# Designing an antibody Fv against a bacterial UPF0033 domain

The target, a bacterial UPF0033 domain-containing protein: MRIDARGLSCPQPVLMTKKGVAESPNGVEVLVDNMTACNNVKKFLKNAGFNVTVEEVGDEEFLISSSK

The starting antibody Fv, with heavy and light variable domains: VH: EVQLVESGAEVKKPGASVKVSCKASGYNTKVYDIHWVRQAPGQRLEWMGWIFPANGNTKYSQKFQDRVTITRDTSASTAYMELSSLRSEDTAIYYCARSPFSGIGRGGRYGESSSDYWGQGTLVTVSS VL: QSALTQPASVSGSPGQSITISCTGTSSDVLRYNDISWFQQHPGKAPKLMLYDVSKRPSGVSSRFSGSKSGNTASLTISGLQAEDEADYYCSSLTYDEKYVFGGGTKLTVL

A model of the two together, with the target as the first chain:
């Protein structure tokens, strides 16, 4: 499951990620377009027990991947 | 002025391959999915697959996964769809499109103010 | 045998309202709210009319509305006009990040 949270302000990227992991318990991918959203989503996923990787896919655009 | 410009019409024989190009302009082309959709004459739309150009990740329709390959050249802002082992039933118009679908968890960039953008379509004719 | 079933045709008179249904044939479709409707006039590319069940892209008339109940999504066109005569396709995200179209519905304005 990939969630596109680009163009959204706090707290929407994290809220969408919470909904996504409820539907995909083995992990989600999340697109964000600023470092603050990236850090918040990464922090949420790490605290939820996922292994997290981050790829910069464009200028200030990040793909955050999570797995168990 | 987002634009998607496809390559010209093609005539192929059964068993050949075809590669259709889709040149994107007017936006940051690396960070938006490009979808491929085809339509045979008088028939329904068929989704073939998508690519995320920044990293080349793809998903394919189960119907086409053994015969379709979607690639990109980020320096040329161009996506490609290659269909192999062509048959007469592959005669269709092939479209590329940006954001024709919302995706899971639609963001402000895709959902709130965006229109969909389609190429003009590429007619591929497969005849013996 | 599409995973999304639409009626083959519907018709209405100018000024009336019509509804086009889109029913999932398995649990793999209409599972999410990622449901879109496309309008297609002859010889043209499809145009997105609705996304996320009921949201309209910029520039799409408020005469177009959408809903979902159970395993059926619906497109409603109010104040039917001649230019609404076209083919209409629903689409849905499937569980594996893939997409499917319905078989299409031909709308005739009488």
């Amino acid at each position: 499951m990939r969630i596109d949270a680009r163009g959204l302000s706090c707290p929407q990227p994290v809220l969408m990620t919470k909904k996504g992991v409820a539907e995909s318990p083995n992990g989600v991918e999340v697109l964000v377009d600023n470092m603050t959203a990236c850090n918040n989503v990464k922090k949420f996923l790490k605290n939820a027990g996922f292994n997290v990787t981050v790829e910069e896919v464009g200028d200030e655009e990040f793909l955050i991947s999570s797995s168990k | 002025e987002v634009q998607l410009v496809e390559s010209g019409a093609e005539v192929k024989k059964p068993g050949a391959s075809v590669k259709v190009s889709c040149k994107a302009s007017g936006y940051n082309t690396k960070v938006y999915d490009i979808h491929w959709v085809r339509q045979a004459p008088g028939q329904r739309l068929e989704w073939m697959g998508w690519i995320f150009p920044a990293n080349g990740n793809t998903k394919y329709s189960q119907k086409f996964q053994d015969r379709v390959t979607i690639t990109r050249d980020t320096s040329a802002s161009t996506a490609y769809m290659e269909l192999s082992s062509l048959r007469s039933e592959d005669t269709a118009i092939y479209y590329c499109a940006r954001s024709p679908f919302s995706g899971i968890g639609r963001g402000g960039r895709y959902g709130e103010s965006s229109s969909d953008y389609w190429g003009q379509g590429t007619l591929v004719t497969v005849s013996s | 045998q599409s995973a999304l079933t639409q009626p083959a045709s519907v018709s209405g008179s100018p000024g009336q309202s019509i509804t086009i249904s889109c029913t999932g044939t398995s649990s793999d479709v209409l599972r999410y709210n990622d449901i879109s409707w496309f309008q297609q006039h002859p010889g043209k590319a499809p145009k997105l009319m609705l996304y996320d069940v009921s949201k309209r892209p910029s520039g799409v008339s408020s005469r177009f509305s959408g809903s979902k109940s159970g395993n059926t999504a619906s497109l409603t066109i109010s104040g039917l006009q001649a230019e609404d005569e076209a083919d209409y396709y629903c689409s849905s995200l499937t569980y594996d990040e893939k997409y499917v179209f319905g078989g299409g519905t031909k709308l005739t304005v009488l």

Residues are numbered sequentially along each chain, without an antibody numbering scheme. All structures and outcomes here are computed predictions, so real binding may differ.

The site lies mainly on the target's strands and adjoining loops. It mixes charged residues, including Arg2, Asp4, Arg6, Glu29 and Glu61, with the nonpolar Met1, Leu31 and Val57.

In the starting design, heavy Asp33 forms a salt bridge with target Arg2, while heavy Phe52 rests against target Leu31 and Val57. The long CDR-H3 loop makes backbone hydrogen bonds with target Asp4 and Arg6, and heavy Ile104 lies against target Met1. Light Tyr32 and Glu97 also reach the target. Each round mutates the best design so far and is compared with it.

## Round 1: heavy Asp33Gln

Heavy Asp33Gln, in CDR-H1, has a negative predicted effect. Aspartate pairs with target Arg2, and the glutamine variant cannot be placed reliably on the target. An amide can still form hydrogen bonds but has no charge, so losing the salt bridge is the likely cost. The mutation is dropped.

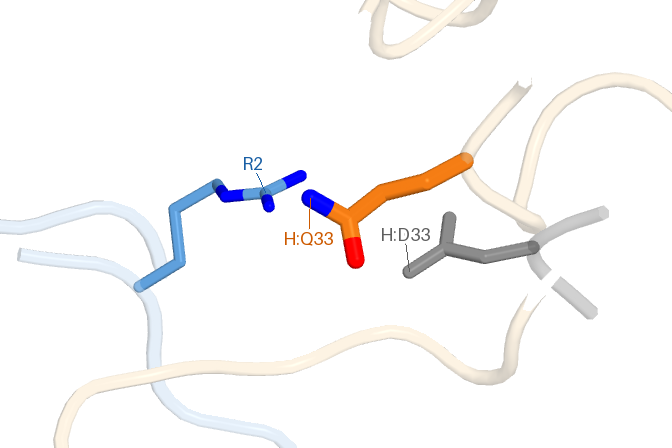
Heavy Asp33Gln beside target Arg2, with the old side chain in gray, the new one in orange and target residues in blue. These views use one predicted model apiece and draw its polar contacts as dashes; the description keeps to bonds found in a majority of the models.

## Round 2: heavy Asp33Gly

For heavy Asp33Gly, the predicted effect is also negative. Glycine leaves no side chain to meet target Arg2, and the binding geometry is again uncertain. Two different neutral replacements now suggest that the negative charge matters here, and the starting design is kept.

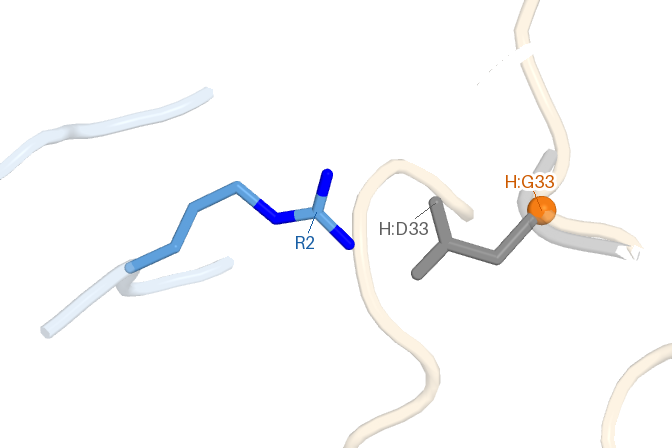
Heavy Asp33Gly, overlaid on the earlier pose, with target Arg2.

## Round 3: heavy Val31Trp, Trp50Tyr and Gly107Asp

Together, heavy Val31Trp, Trp50Tyr and Gly107Asp have a negative predicted effect. Beforehand, heavy Val31 sits against target Val57 and Glu61 and hydrogen-bonds to target Arg6 through its backbone. Heavy Trp50 only grazes target Arg2, and heavy Gly107 shares a backbone hydrogen bond with target Asp4.

The variant has no dependable pose. Tryptophan may crowd the valine's space, or the new aspartate may repel target Asp4, but the causes cannot be separated. None is kept.

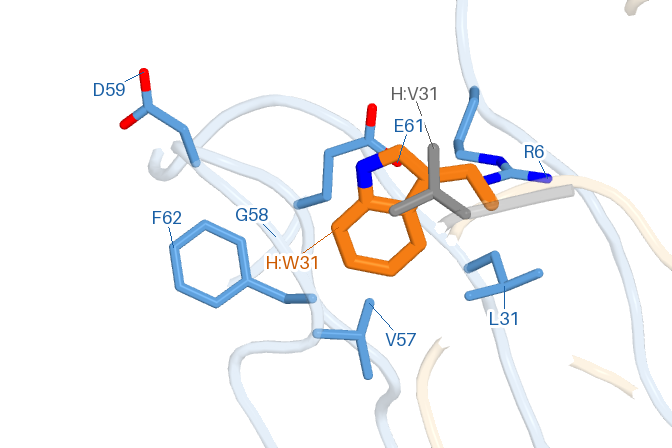
Heavy Val31Trp, overlaid on the earlier pose, near target Arg6, Leu31, Val57 and Glu61.

## Round 4: heavy Asn28Asp

The predicted effect of heavy Asn28Asp is negative. This CDR-H1 asparagine makes only glancing contact with target Glu61, yet the variant's placement becomes uncertain. Aspartate has nearly the same shape, which points to repulsion between carboxylates or loss of the amide's hydrogen-bond donor. Asparagine stays.

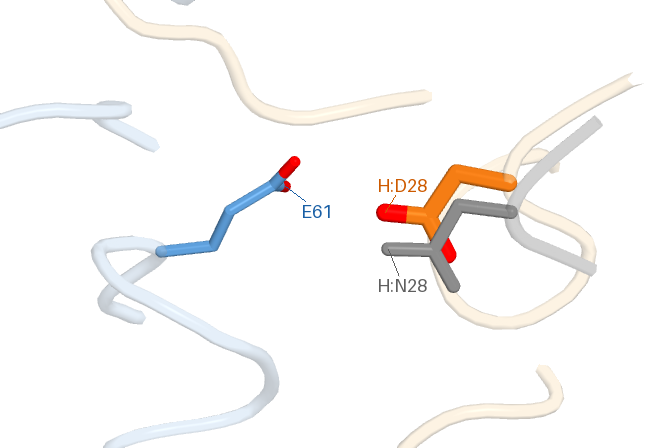
Heavy Asn28Asp, overlaid on the earlier pose, with target Glu61.

## Round 5: heavy Asn55Asp, Ile104Ala and Arg106Phe

Combining heavy Asn55Asp, Ile104Ala and Arg106Phe gives a strongly negative predicted effect. In the parent, heavy Asn55 brushes target Glu55 and Leu63, heavy Ile104 lies against target Met1, and heavy Arg106 lightly contacts target Asp4 and Met16.

No trustworthy arrangement emerges for the variant. Alanine offers less nonpolar surface, and the other mutations make the binder more negative near target acids. Any of these could contribute, and all are discarded.

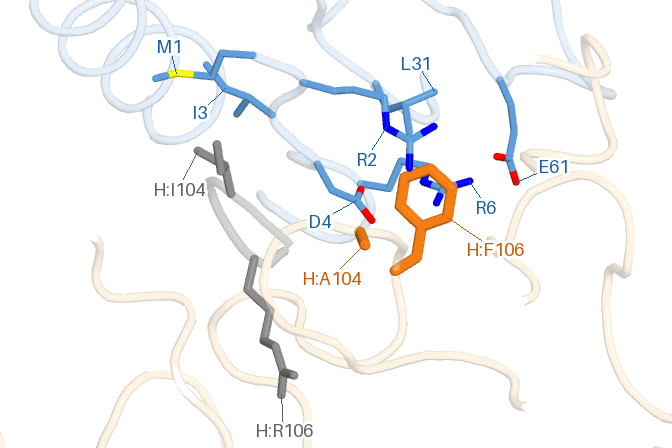
Heavy Ile104Ala and Arg106Phe, overlaid on the earlier pose, near target Met1, Arg2, Asp4 and Arg6.

## Round 6: heavy Phe52Leu, Ala54Ser and Tyr110Phe

With heavy Phe52Leu, Ala54Ser and Tyr110Phe, the predicted effect is strongly negative. The original heavy Phe52 covers target Leu31 and Val57, heavy Ala54 adjoins that valine, and heavy Tyr110 leans on target Asp4.

The mutations look conservative, but they remove an aromatic ring, add a hydroxyl beside a nonpolar residue and take one away beside an acid. The resulting pose is too uncertain to show which matters, and the starting design remains the best design so far.

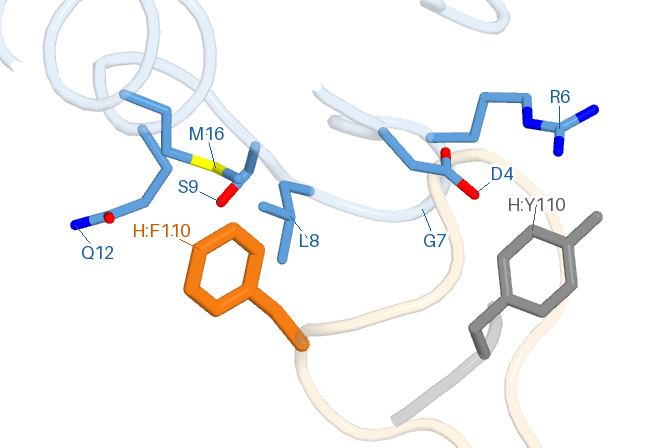
Heavy Tyr110Phe, overlaid on the earlier pose, near target Asp4, Arg6, Gln12 and Met16.

## Round 7: heavy Asp33Glu, Asn57Arg and Gly108Asn

Heavy Asp33Glu, Asn57Arg and Gly108Asn together have a positive predicted effect. Heavy Glu33 preserves the salt bridge with target Arg2, and its longer side chain also nestles against that arginine. Heavy position 57 in CDR-H2, previously without a stable contact, now forms a salt bridge with target Glu29, although it comes close to the like charge of target Arg2. Heavy Asn108 retains the glycine's backbone hydrogen bond with target Arg6.

Elsewhere, heavy Asn28 gains a hydrogen bond to the backbone of target Val57, heavy Val31 reaches target Leu31, and heavy Phe52 meets target Arg2. Heavy Ala54 loses its packing with target Val57, and light Glu97 is no longer close to the like-charged target Glu29. Better charge pairing is a plausible explanation, though no single mutation can be credited. All three are carried forward.

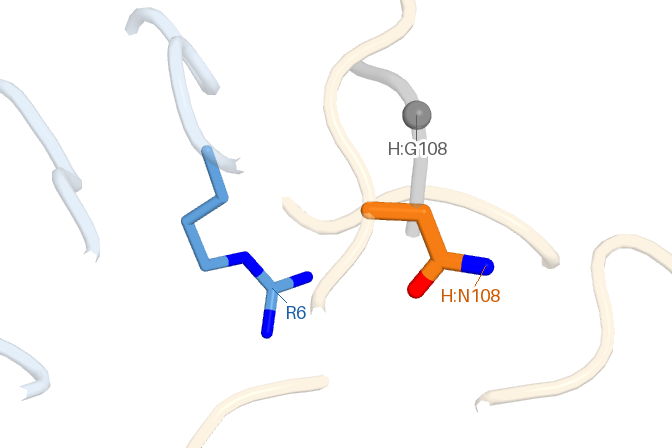
Heavy Gly108Asn with target Arg6, the old binder overlaid on the new pose.

## Round 8: light Tyr32Ser

Light Tyr32Ser, in CDR-L1, produces a strongly positive predicted effect. The tyrosine lies against target Glu23 and hydrogen-bonds to it, whereas serine has no lasting contact with the target.

The lost contacts do not explain the gain. Perhaps removing the bulky ring lets the heavy chain settle more favorably. Either way, a visible contact need not be a helpful one, and the serine joins the best design so far.

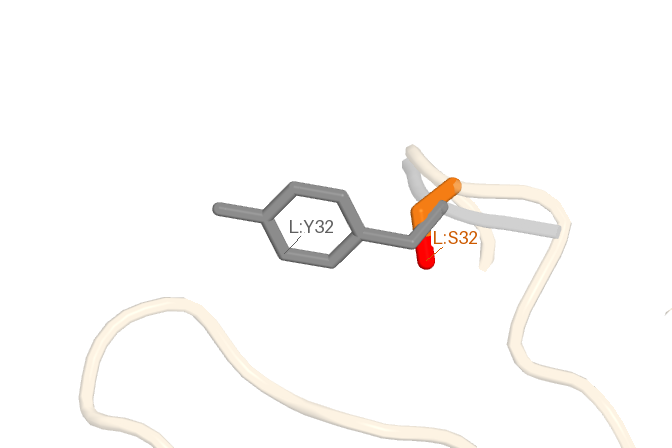
Light Tyr32Ser, the old binder overlaid on the new pose, with no target residue near enough to draw.

## Round 9: heavy Ser99Pro and light Tyr95Ser

The predicted effect is positive for heavy Ser99Pro with light Tyr95Ser. Neither position, in CDR-H3 and CDR-L3 respectively, makes steady contact with the target before or after. However, heavy Phe101 now settles against target Arg2, Asp4 and Leu31, while heavy Ser102 gives up a hydrogen bond to target Arg6.

The benefit therefore seems indirect. Proline restricts the backbone and serine frees space, and either could help reposition CDR-H3. Both are retained.

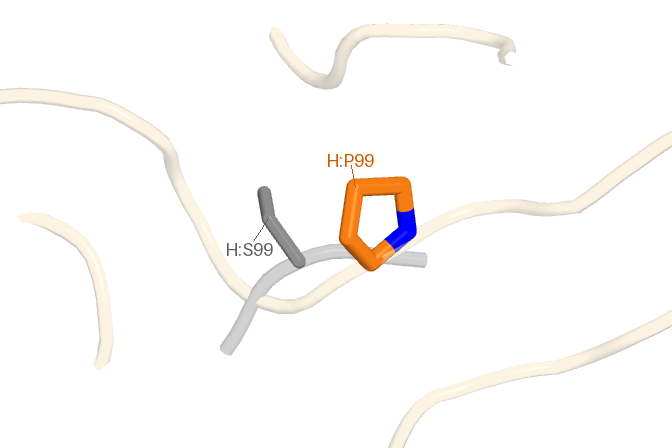
Heavy Ser99Pro, with no target residue near enough to draw.

## Round 10: heavy Ala54Gln, Phe101Asp and Arg106Asp

Heavy Ala54Gln, Phe101Asp and Arg106Asp have a strongly negative predicted effect as a group. Before mutation, heavy Ala54 skims target Glu55, Val57 and Leu63, heavy Phe101 spans target Arg2, Asp4 and Leu31, and heavy Arg106 just reaches target Asp4.

The variant lacks a reliable binding mode. Trading a well-packed ring for a carboxylate and placing new acids near target Asp4 are both plausible liabilities, though neither is tested alone. The set is dropped.

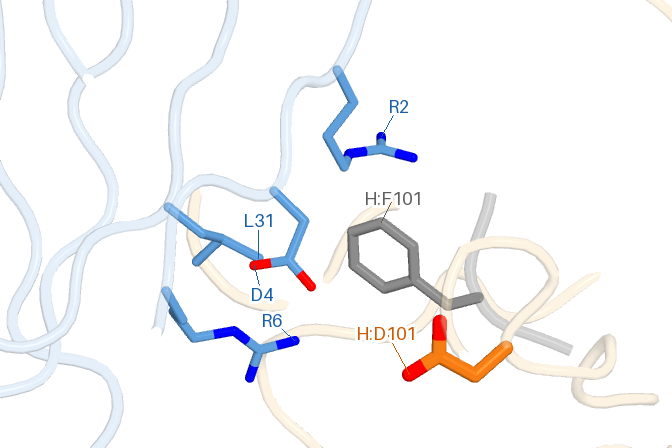
Heavy Phe101Asp, overlaid on the earlier pose, with target Arg2, Asp4, Arg6 and Leu31.

## Round 11: light Asp34Ser

For light Asp34Ser, the predicted effect is essentially neutral. Neither side chain at this CDR-L1 position consistently touches the target, which fits the lack of change. The best design so far keeps aspartate.

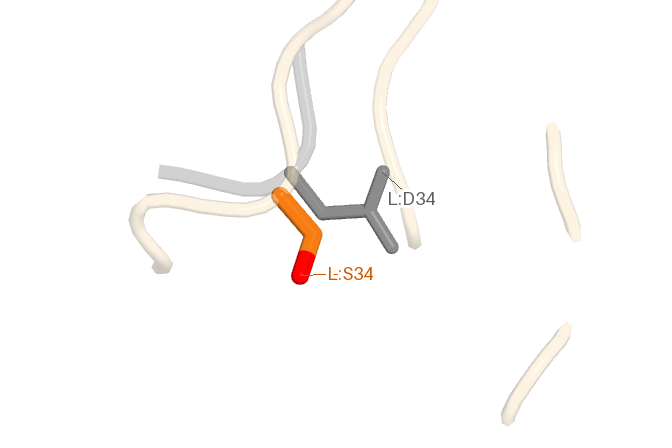
Light Asp34Ser, with no target residue near enough to draw.

## Round 12: heavy Phe52Tyr, Gly105Arg and Gly107Arg

A strongly negative predicted effect follows from heavy Phe52Tyr, Gly105Arg and Gly107Arg. Heavy Phe52 now sits against target Arg2 and Leu63. Both glycines lie lightly against target Asp4, with heavy Gly105 also near target Met16 and heavy Gly107 near target Arg6.

The variant's position on the target is unresolved. Arginines might complement target Asp4, but they also add bulk and restrict a loop that may need glycine's flexibility. The tyrosine hydroxyl could also fit poorly. None is adopted.

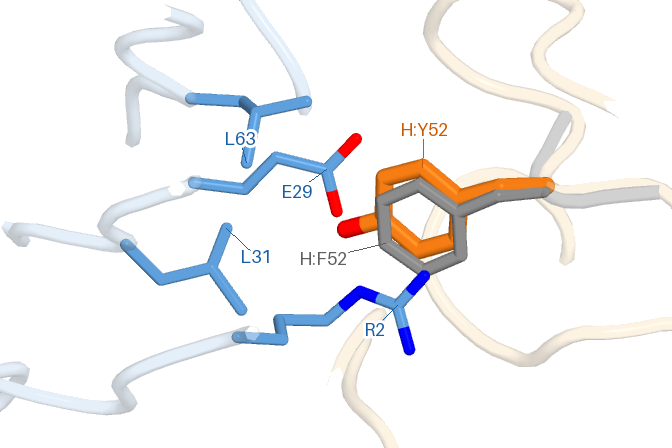
Heavy Phe52Tyr, overlaid on the earlier pose, with target Arg2, Glu29, Leu31 and Leu63.

## Round 13: heavy Ile104Asp

On its own, heavy Ile104Asp has a strongly negative predicted effect. Isoleucine contacts target Met1 while its backbone hydrogen-bonds with those of target Arg2 and Asp4. Aspartate keeps only the bond to target Arg2. Heavy Asn55 also loses a hydrogen bond to target Ser65, although heavy Asn28 gains one to target Glu61.

A short, charged side chain is a poor partner for methionine, and losing that packing probably loosens the backbone pairing too. Isoleucine stays.

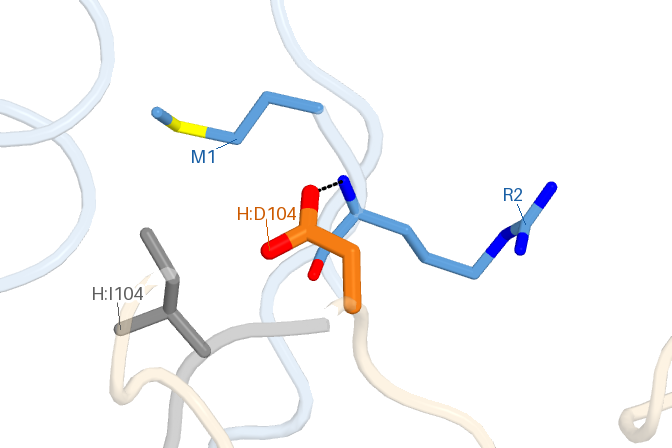
Heavy Ile104Asp with target Met1 and Arg2, the old binder overlaid on the new pose.

## Round 14: heavy Val31Ser and Arg57Ser

When heavy Val31Ser and Arg57Ser are combined, the predicted effect is strongly negative. Heavy position 31 exchanges nonpolar contact with target Leu31 and Val57 for hydrogen bonds to target Arg6 and Glu61. Heavy position 57 hydrogen-bonds to target Arg2 instead of crowding its charge, but loses the salt bridge with target Glu29.

Heavy Lys30 trades contact with target Val57 for a salt bridge with target Glu55, and heavy Asn55 lets go of target Leu63 and Ser65. Heavy Asn28 and Tyr32 gain contacts with target Glu61 and Arg6, respectively. The new interactions apparently cannot make up for those lost, and neither serine is kept.

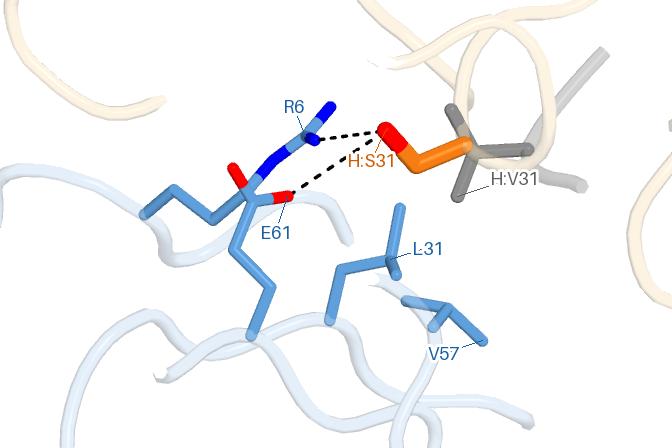
Heavy Val31Ser with target Arg6, Leu31, Val57 and Glu61.

## Round 15: heavy Phe52Leu and Arg57Tyr

Heavy Phe52Leu paired with Arg57Tyr has a strongly negative predicted effect. These mutations remove the ring lying against target Arg2 and Leu63 and the charge that pairs with target Glu29. No credible pose shows what replaces those contacts. Either loss could be responsible, and both mutations are dropped.

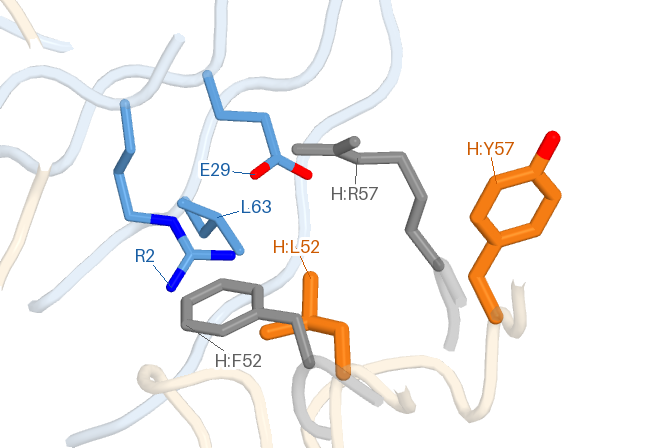
Heavy Phe52Leu and Arg57Tyr with target Arg2, Glu29 and Leu63.

## Round 16: heavy Ile104Tyr

The predicted effect of heavy Ile104Tyr is about neutral. Like isoleucine, tyrosine rests against target Met1 and maintains the backbone hydrogen bonds with target Arg2 and Asp4. Set beside the aspartate result, this suggests that ample nonpolar surface matters more than exact shape. With no clear gain, isoleucine is retained.

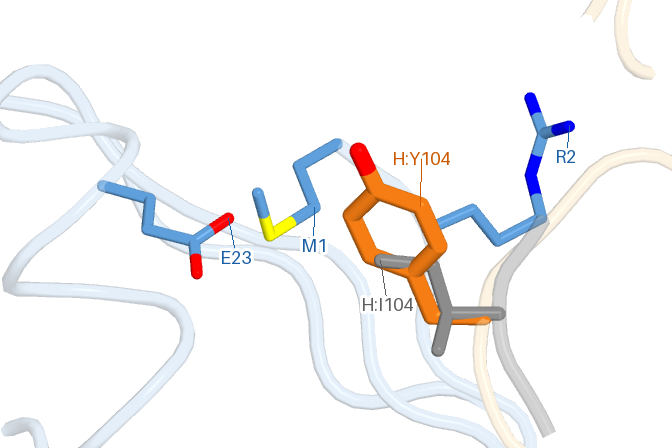
Heavy Ile104Tyr with target Met1, Arg2 and Glu23.

## The resulting design

The best design overall comes from round 9. It carries heavy Asp33Glu, Asn57Arg, Ser99Pro and Gly108Asn, with light Tyr32Ser and Tyr95Ser. It is predicted to be far better than the start, and its interface is modelled with confidence.

Its sequence: VH: EVQLVESGAEVKKPGASVKVSCKASGYNTKVYEIHWVRQAPGQRLEWMGWIFPANGRTKYSQKFQDRVTITRDTSASTAYMELSSLRSEDTAIYYCARPPFSGIGRGNRYGESSSDYWGQGTLVTVSS VL: QSALTQPASVSGSPGQSITISCTGTSSDVLRSNDISWFQQHPGKAPKLMLYDVSKRPSGVSSRFSGSKSGNTASLTISGLQAEDEADYYCSSLTSDEKYVFGGGTKLTVL

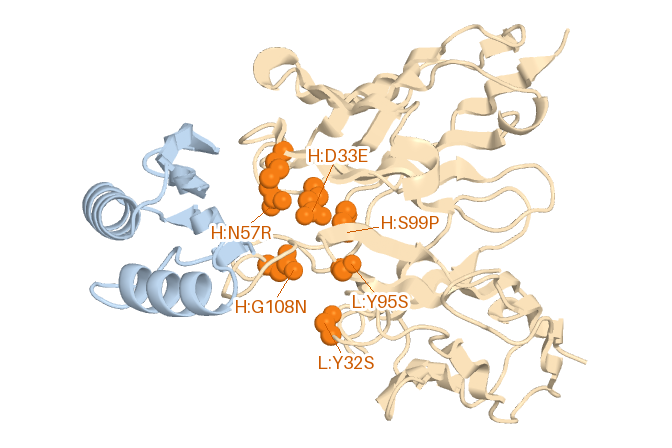
The whole final complex, with the target in pale blue, the binder in pale orange and side chains that differ from the start as orange spheres.

## What this target wants from a binder

The predictions favor an interface carried by the heavy chain and centered on target Arg2. That arginine is met by an acid at heavy position 33 and by the rings of heavy Phe52 and Phe101, which also reach target Leu63 and Leu31, respectively. Heavy Arg57 supplies a positive partner for target Glu29, and heavy Val31 a nonpolar one for target Leu31 and Val57. Support for these last four binder residues comes from their contacts and from combined mutations, so their individual importance is less certain.

At heavy position 104, the predictions favor a sizable hydrophobic side chain, isoleucine or tyrosine, against target Met1, with backbone pairing to target Arg2 and Asp4. Neutral amides at heavy positions 28 and 55 provide hydrogen bonds to the target's Val57 backbone and its Glu29 and Ser65, respectively. Away from direct contact, a small serine is favored at light position 32, as is heavy Pro99 together with light Ser95.

The changes to avoid, on these predictions, are neutralizing heavy position 33 and putting aspartate at heavy position 28 or 104. Replacing the interface phenylalanines, heavy Val31 or heavy Arg57, or adding charge at heavy Gly105 and Gly107, also looks risky, though each was tried only alongside other mutations.